Designing a helical minibinder for thioredoxin

How does a small protein grip a surface made largely of loops, where nonpolar side chains lie beside backbone groups that would ordinarily hydrogen-bond to water? That is the problem posed by this site on thioredoxin from Pseudomonadota. All structures and binding effects here come from computation, not measurement.

Target sequence: MSDLIKTITDASFEQDVINANKPVLVDFWAEWCGPCRALTPILEEVAATHGEQVTFAKINIDEHPQAPAKFGVMSIPTLILFKNGQVEAVKMGLLSKSQLSAFVESHV

Starting binder, 89 residues: SLEELRLEREIDKFFEEMKVFIPEFEEFMKRKGVDPGSEEAIEMAFRFYTALYLTKRYMRLAKKHLKNPRLAEKLEILEELLKYLEKRP

Computed backbone of the complex, before any changes:
């Protein structure tokens, strides 16, 4: 079920995202955030079709507060697409499947 | 320090935003028959969970500067705000 979405941490962020060989879409989320939880199945759907081109990942901002602070995450859910270790694009709020697919396709 | 002054200003701006948000949220929650899938309901949920996130974030940051009496005072306010937000569905 969650095999399509990689769980990352503050400790693993450099290796998993910054030094990654392909684009990484990072979902900044929290357990108590309803829209964040509603986004997860949508992320899984899009990862099933785009996972070879983009690594889909999530980081829990309660447990790992350093990455959201470093990248200026001021709302949740927030999706940040990293490409070659740099921020390529940012999207905030709950997205539909078509919106998420378009976001990924336009930046990879 | 300049970092502490910036944080103080950020938290004060957040408090001003919350003074607007909370009455709007409370009035929204009193309405009957609202479709939870509507754009209005989705936007309100986003604003609510963003407020909860920022409250927790500013609490974490303020705790790093407890010798600053202004940040210590703001932390007390943030703790009350957190209790308020966590009691809402």
């Amino acid at each position: 079920m969650s095999d399509l979405i990689k769980t990352i941490t503050d400790a693993s962020f450099e290796q998993d995202v910054i030094n990654a060989n392909k684009p990484v879409l990072v979902d900044f989320w929290a357990e108590w955030c309803g829209p964040c939880r509603a986004l997860t199945p949508i992320l899984e759907e899009v990862a099933a079709t785009h996972g070879e081109q983009v690594t889909f990942a999530k980081i829990n901002i309660d447990e790992h507060p350093q990455a959201p602070a470093k990248f200026g995450v001021m709302s949740i859910p927030t999706l940040i697409l990293f490409k070659n270790g740099q921020v390529e694009a940012v999207k905030m709020g709950l997205l539909s499947k078509s919106q998420l697919s378009a976001f990924v396709e336009s930046h990879v | 320090s300049l970092e502490e002054l910036r944080l103080e200003r950020e938290i004060d701006k957040f408090f001003e935003e919350m003074k607007v948000f909370i009455p709007e949220f409370e009035e929204f929650m009193k309405r009957k028959g609202v479709d939870p899938g509507s754009e209005e309901a989705i936007e309100m949920a986003f604003r609510f969970y963003t407020a909860l996130y920022l409250t927790k974030r500013y609490m974490r940051l303020a705790k790093k500067h407890l010798k600053n009496p202004r940040l210590a005072e703001k932390l007390e306010i943030l703790e009350e705000l957190l209790k308020y937000l966590e009691k809402r569905p």

The binder meets the target with its second helix. Binder Y49, L52 and K56 gather around target W32, while binder F46 lies against target S75, I76, M92 and G93. Binder T50, Y53, L54 and R57 follow the target loop from V73 to I76. Each variant is built on the best design so far, called the template, and every substitution is in the binder.

1. Is F46→Y with R57→M a favourable change for binding? No, it is predicted to be unfavourable, and the starting design remains the template. Binder F46 rests on target S75, I76, M92 and G93, and binder R57 hydrogen-bonds to the backbone of target V73. The variant cannot be placed reliably. Burying a new hydroxyl or losing that hydrogen bond could each carry a cost.

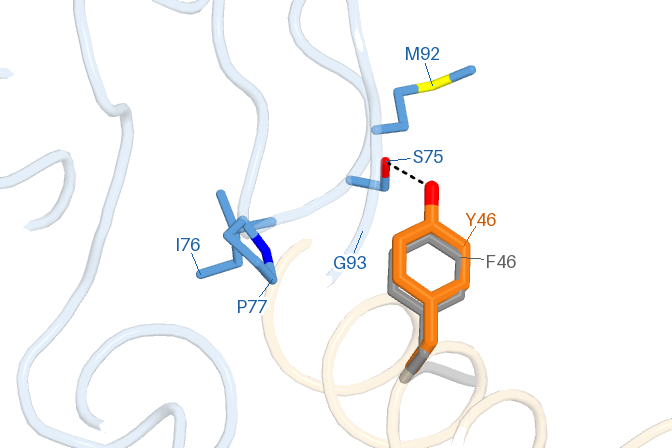
F46→Y beside target S75, I76, M92 and G93, with the old side chain gray, the new one orange and target residues blue. Here and below, any dashes link polar atoms that lie close in one sampled model; the text counts only contacts that most of the models share.

2. We need a binder at least as good as the template, so does T50→S with P89→M clear that bar? Yes, it is predicted to surpass it by far, and both substitutions carry forward. Serine keeps threonine's contact with target S75. At the binder's tail, M89 reaches target W32, where proline had no lasting contact, although binder Y49 loses touch with target G34. Removing a methyl group may ease the fit, and methionine may help cover the indole ring, but their contributions cannot be separated.

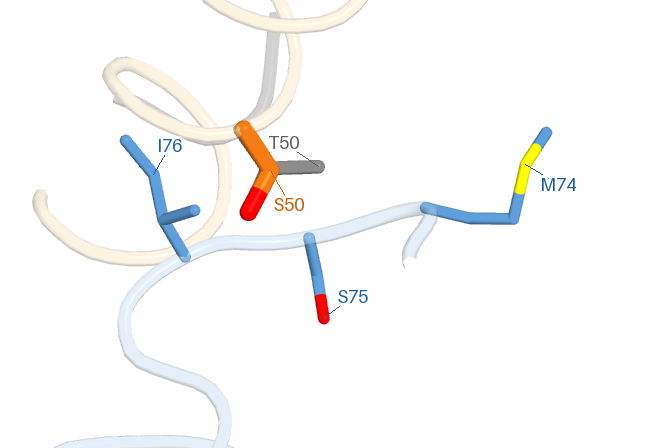
T50→S beside target M74, S75 and I76.

3. True or false: the variant with L52→F and R57→A binds less tightly than the template? True, far less tightly in the prediction, so neither is kept. Binder L52 touches target W32 and binder R57 bonds to the target V73 backbone, but the variant finds no dependable position. Phenylalanine may crowd the tryptophan, and alanine is probably too short to reach the loop.

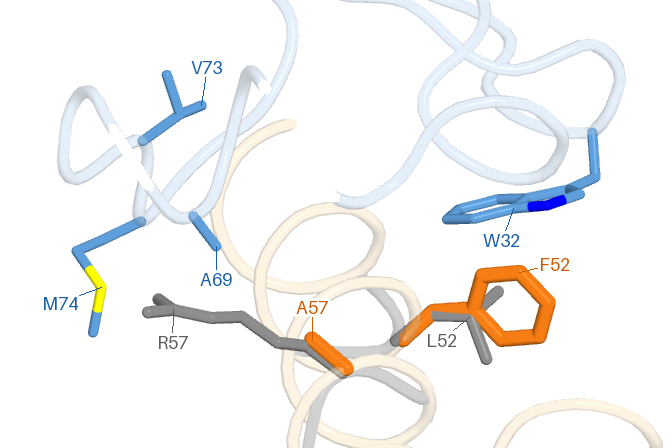
L52→F and R57→A, overlaid on the template's pose, with target W32, V73 and M74.

4. Would swapping the template for the variant with R57→M and K67→D improve our hit? Yes, it is a computed improvement and becomes the template. Binder position 57 trades its hydrogen bond to target V73 for packing against target M74, plausibly a good match between two flexible, nonpolar side chains. Binder loop position 67 makes no sustained contact before or after, though an indirect contribution remains possible. The result also shifts suspicion in the first variant toward F46→Y.

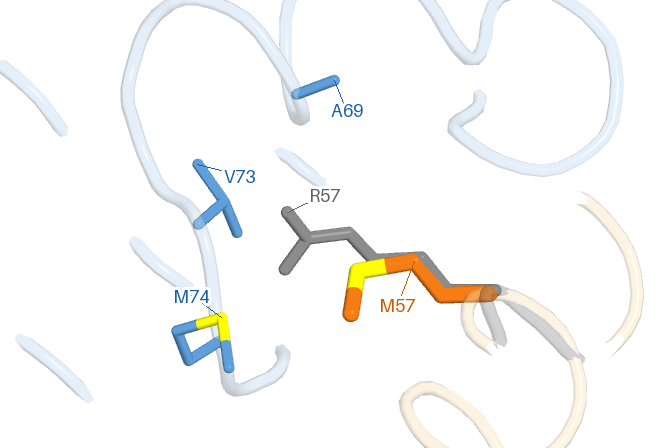
R57→M beside target A69, V73 and M74.

5. Is L54→F with K56→R likely to harm binding? Yes, the predicted harm is large, and the template stands. Leucine touches only target M74, whereas phenylalanine spreads over target I61 and V73 through I76. However, the binder now sits differently, and arginine loses lysine's contact with target W32. One residue can gain neighbours while the interface as a whole suffers.

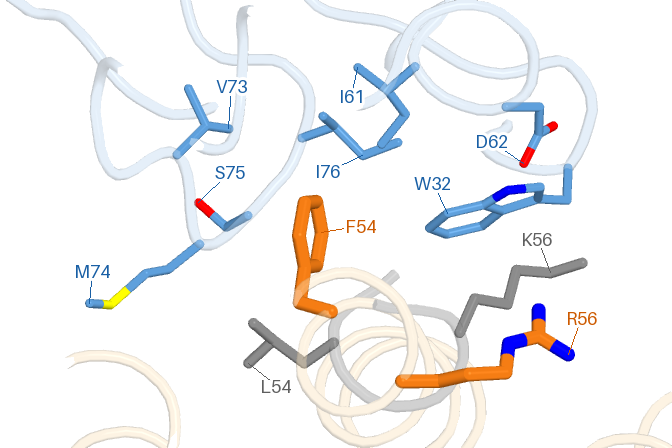
L54→F and K56→R with target W32, I61 and V73 through I76.

6. Would Y49→W with L54→D compromise the binder's hold? Yes, it is expected to do so severely, and both are dropped. Binder Y49 covers target W32, C33 and P35, and binder L54 meets target M74, but no convincing arrangement emerges for the variant. Tryptophan may be too bulky, and charged aspartate is a poor partner for methionine.

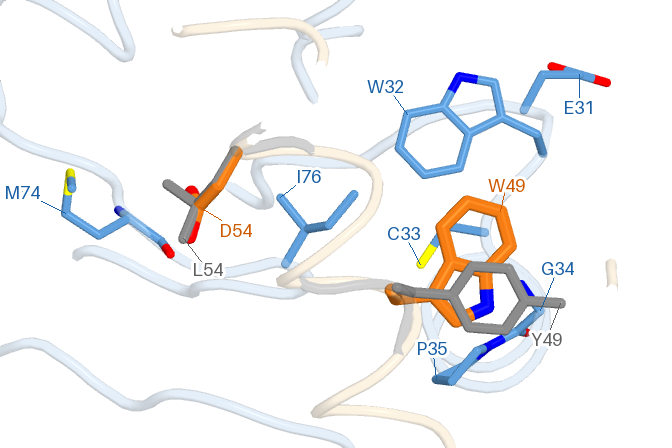
Y49→W and L54→D, overlaid on the template's pose, with target W32, C33, P35 and M74.

7. Could you say whether F46→L with Y49→G favours binding? The prediction is strongly unfavourable, so the template stays. The variant removes the rings that cover the target around I76 and M92 and around W32 and P35, and its placement becomes uncertain. Lost packing is a likely cause, and glycine may also loosen the helix.

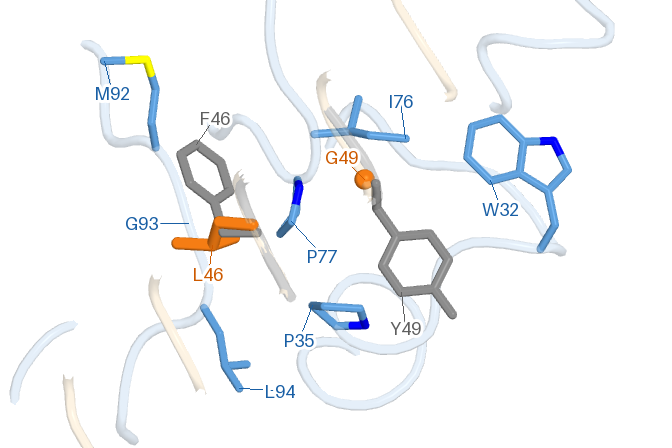
F46→L and Y49→G, overlaid on the template's pose, with target W32, P35, I76 and M92.

8. Does the variant with L5→K and P23→K at least match the template? No, it is predicted to fall far short and is set aside. Both positions lie in the binder's first helix, without persistent target contacts before or after. Elsewhere, two template interactions disappear: binder I42 against target L94, and a hydrogen bond from binder S50 to the target I76 backbone. The contacts do not explain how the substitutions cause this.

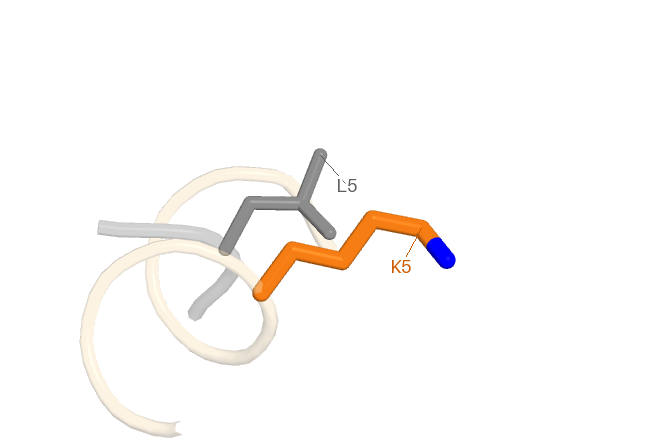
L5→K, with no target residue near enough to be drawn.

9. True or false: A45→I with K56→R weakens binding? True, modelled binding is weaker, and neither is retained. Isoleucine only grazes target P35, as alanine does, and arginine preserves the contact with target W32. Binder R60 gains a salt bridge to target D62, but binder I42 leaves target L94, and target I76 loses both its packing with binder F46 and its hydrogen bond with binder S50. The new charge pair apparently cannot repay those losses.

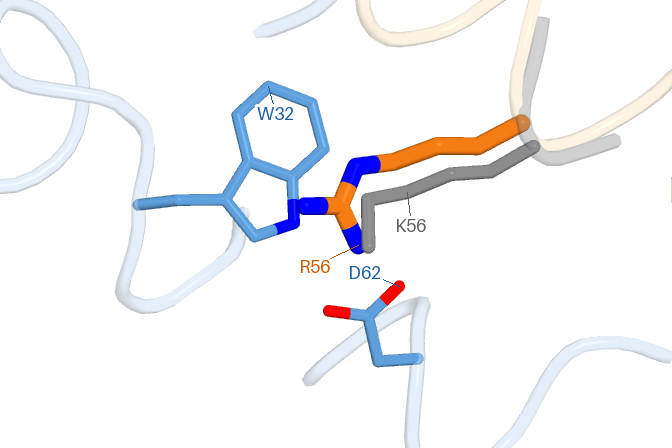
K56→R beside target W32 and D62.

10. Would adopting F46→S with L52→H give us a better binder? No, it is a large predicted setback, and we keep the template. Binder F46's contacts around target I76 and M92, and binder L52's with target W32, give way to an unresolved complex. Both replacements are more polar and probably cover these nonpolar surfaces poorly.

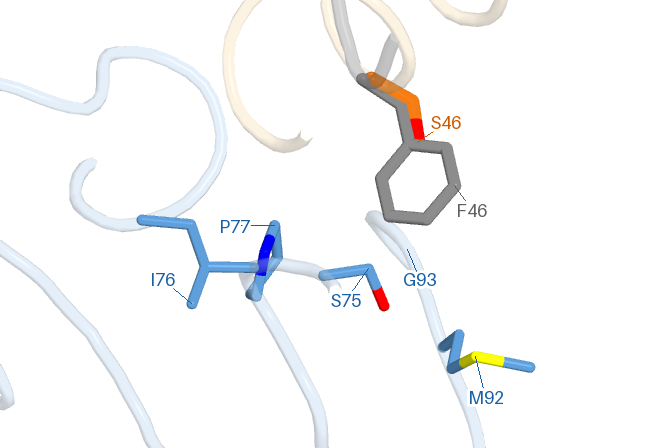
F46→S, overlaid on the template's pose, with target S75, I76, M92 and G93.

11. Is F46→N with S50→T likely to be harmful? Yes, very harmful to predicted binding, so the template is unchanged. Asparagine merely brushes target P35, P77, G93 and L94, in place of phenylalanine's close packing. Threonine still touches target S75 but lacks serine's hydrogen bond to the target I76 backbone. Keeping a hydroxyl does not guarantee keeping its bond.

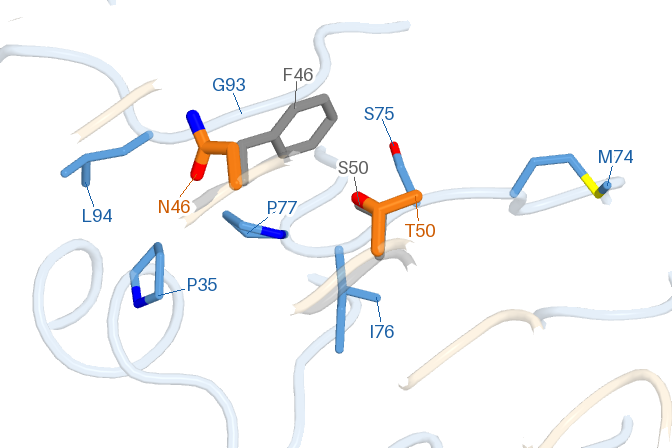
F46→N and S50→T with target P35, S75, I76, P77, G93 and L94.

12. Would S50→T with L52→M loosen the binder's grip? Yes, greatly, according to the prediction, and the pair is discarded. In the template, binder S50 bonds to target I76 and binder L52 leans on target W32, whereas the variant has no trustworthy placement. Threonine's extra methyl may obstruct close approach to the loop, though this pair alone cannot assign blame.

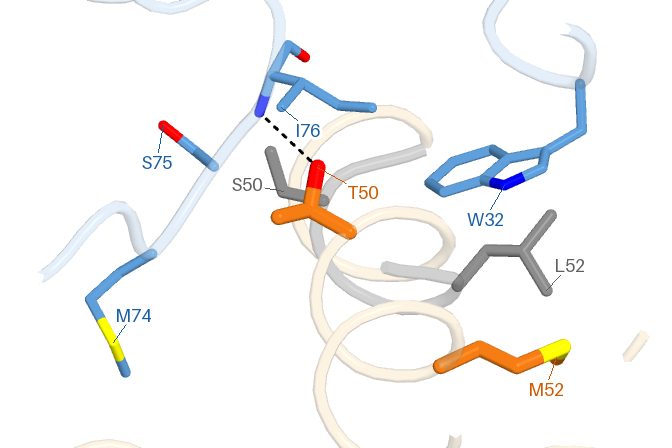
S50→T and L52→M with target W32, M74, S75 and I76.

13. Is Y49→N with L52→Y a change for the better? No, it is computed to be much worse, and the template holds. Both original residues touch target W32, with binder Y49 also covering target C33 and P35. The variant's position is undetermined, suggesting that a ring added at binder position 52 cannot replace one removed at 49.

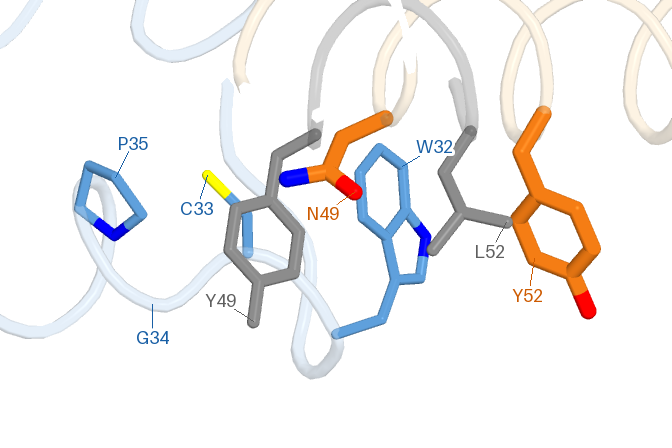
Y49→N and L52→Y with target W32, C33, G34 and P35.

14. Does A45→M with L52→Q meet the standard the template sets? No, it is predicted to miss by a wide margin, and neither carries forward. Binder A45 scarcely reaches target P35, while binder L52 lies against target W32, and the variant yields no reliable contacts to compare. Glutamine's amide may suit the indole poorly, or methionine may need more room than position 45 offers.

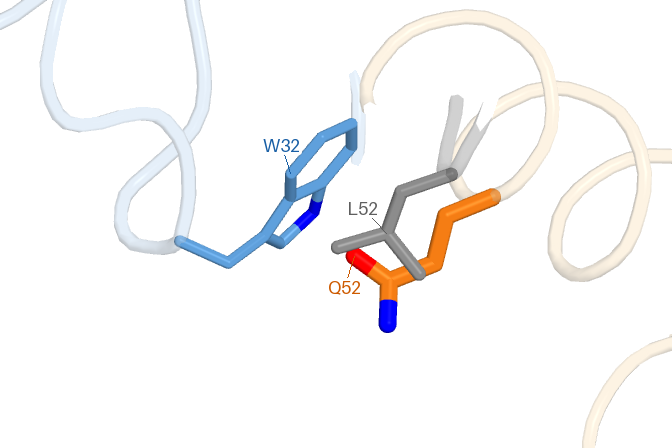
L52→Q beside target W32.

15. True or false: the variant with L52→F and R60→I holds the target less tightly? True, much less tightly as modelled, so it is rejected. Binder L52 meets target W32 and binder R60 meets target P65, but the variant has no clear bound arrangement. Phenylalanine at 52 again accompanies a large loss, consistent with crowding, although it never appears alone.

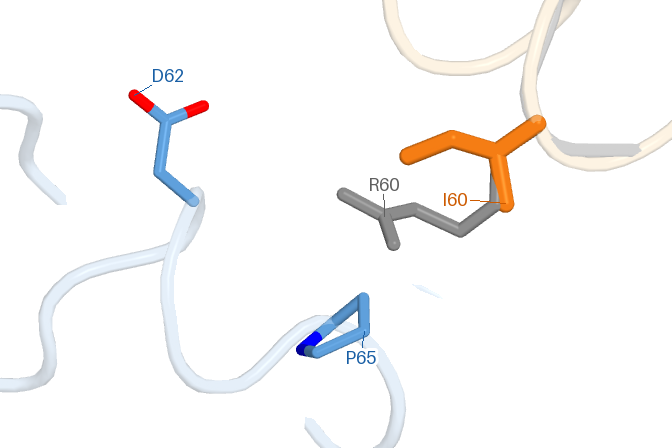
R60→I, overlaid on the template's pose, with target D62 and P65.

16. Would switching to L52→W with L54→M improve our hit? No, a major setback is predicted, and the template remains. The two leucines contact target W32 and M74 respectively, and with their replacements the binder cannot be positioned with confidence. Bulky tryptophan is the likelier culprit, but methionine at 54 is not cleared.

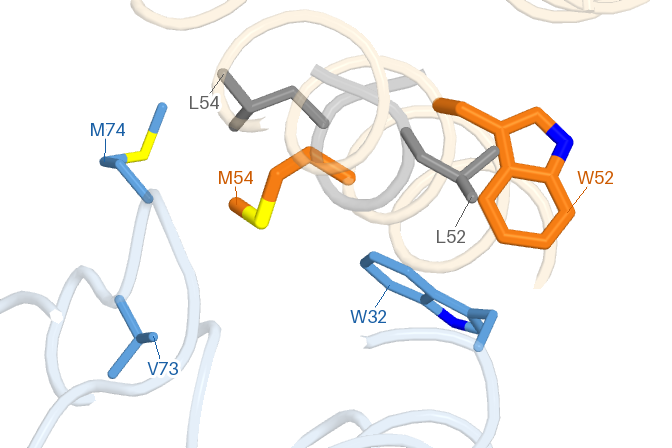
L52→W and L54→M with target W32, V73 and M74.

17. Is L52→M with L61→R likely to harm binding? No, it is predicted to be beneficial, and this variant becomes the template. Methionine maintains the contact with target W32, perhaps because its flexible chain adapts to the ring. Binder position 61 has no regular target contact either way, and arginine may simply suit a solvent-facing site. The contacts do not reveal which substitution helps, but the result makes S50→T the stronger suspect in variant 12.

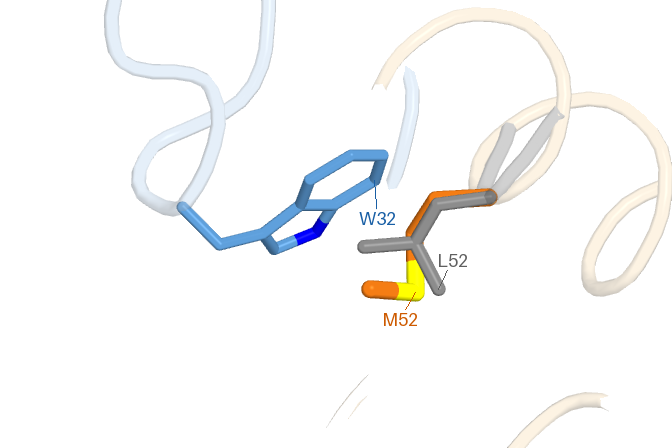
L52→M beside target W32.

18. Would Y49→T with K56→H compromise the hold on the target? Yes, the expected loss is large, and neither is kept. Binder Y49 spans target W32, C33 and P35, and binder K56 lies along that same tryptophan, but the variant settles into no credible pose. Both replacements are shorter and may leave this patch poorly covered.

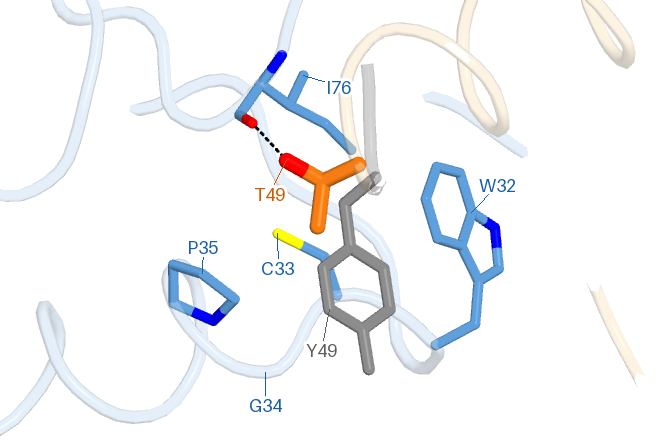
Y49→T beside target W32, C33, G34 and P35.

The best design overall is variant 17, which carries T50→S, L52→M, R57→M, L61→R, K67→D and P89→M. It is predicted to bind far better than the starting design, and its interface is modelled with confidence.

Final sequence: SLEELRLEREIDKFFEEMKVFIPEFEEFMKRKGVDPGSEEAIEMAFRFYSAMYLTKMYMRRAKKHLDNPRLAEKLEILEELLKYLEKRM

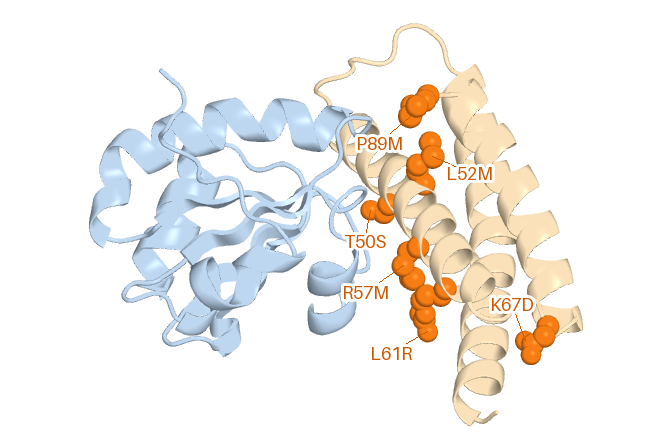
The final complex, with the target pale blue, the binder pale orange and side chains that differ from the start as orange spheres.

So what does this target want? The predictions favour keeping two aromatic anchors: binder F46 against target S75, I76, M92 and G93, and binder Y49 against target W32, C33 and P35. Around target W32 they favour flexible, aliphatic surfaces, supplied by binder M52, K56 and M89, with leucine also workable at 52.

Along the target loop, the favoured design places a small serine at binder position 50, hydrogen-bonded to the target I76 backbone, and nonpolar L54 and M57 against target M74. Binder R60 rests on target P65. Binder Y53 packs against target I61 and V73 through I76 and bonds to the V73 backbone, though no variant tests its replacement.

The predictions argue against small or polar replacements at binder positions 46 and 49, a larger ring at 49, threonine at 50, aromatic or polar residues at 52, and a ring or negative charge at 54. Because the substitutions come in pairs, each of these preferences is an inference. They also caution against assuming that distant substitutions are harmless, or that a new contact is worth the loss of existing ones.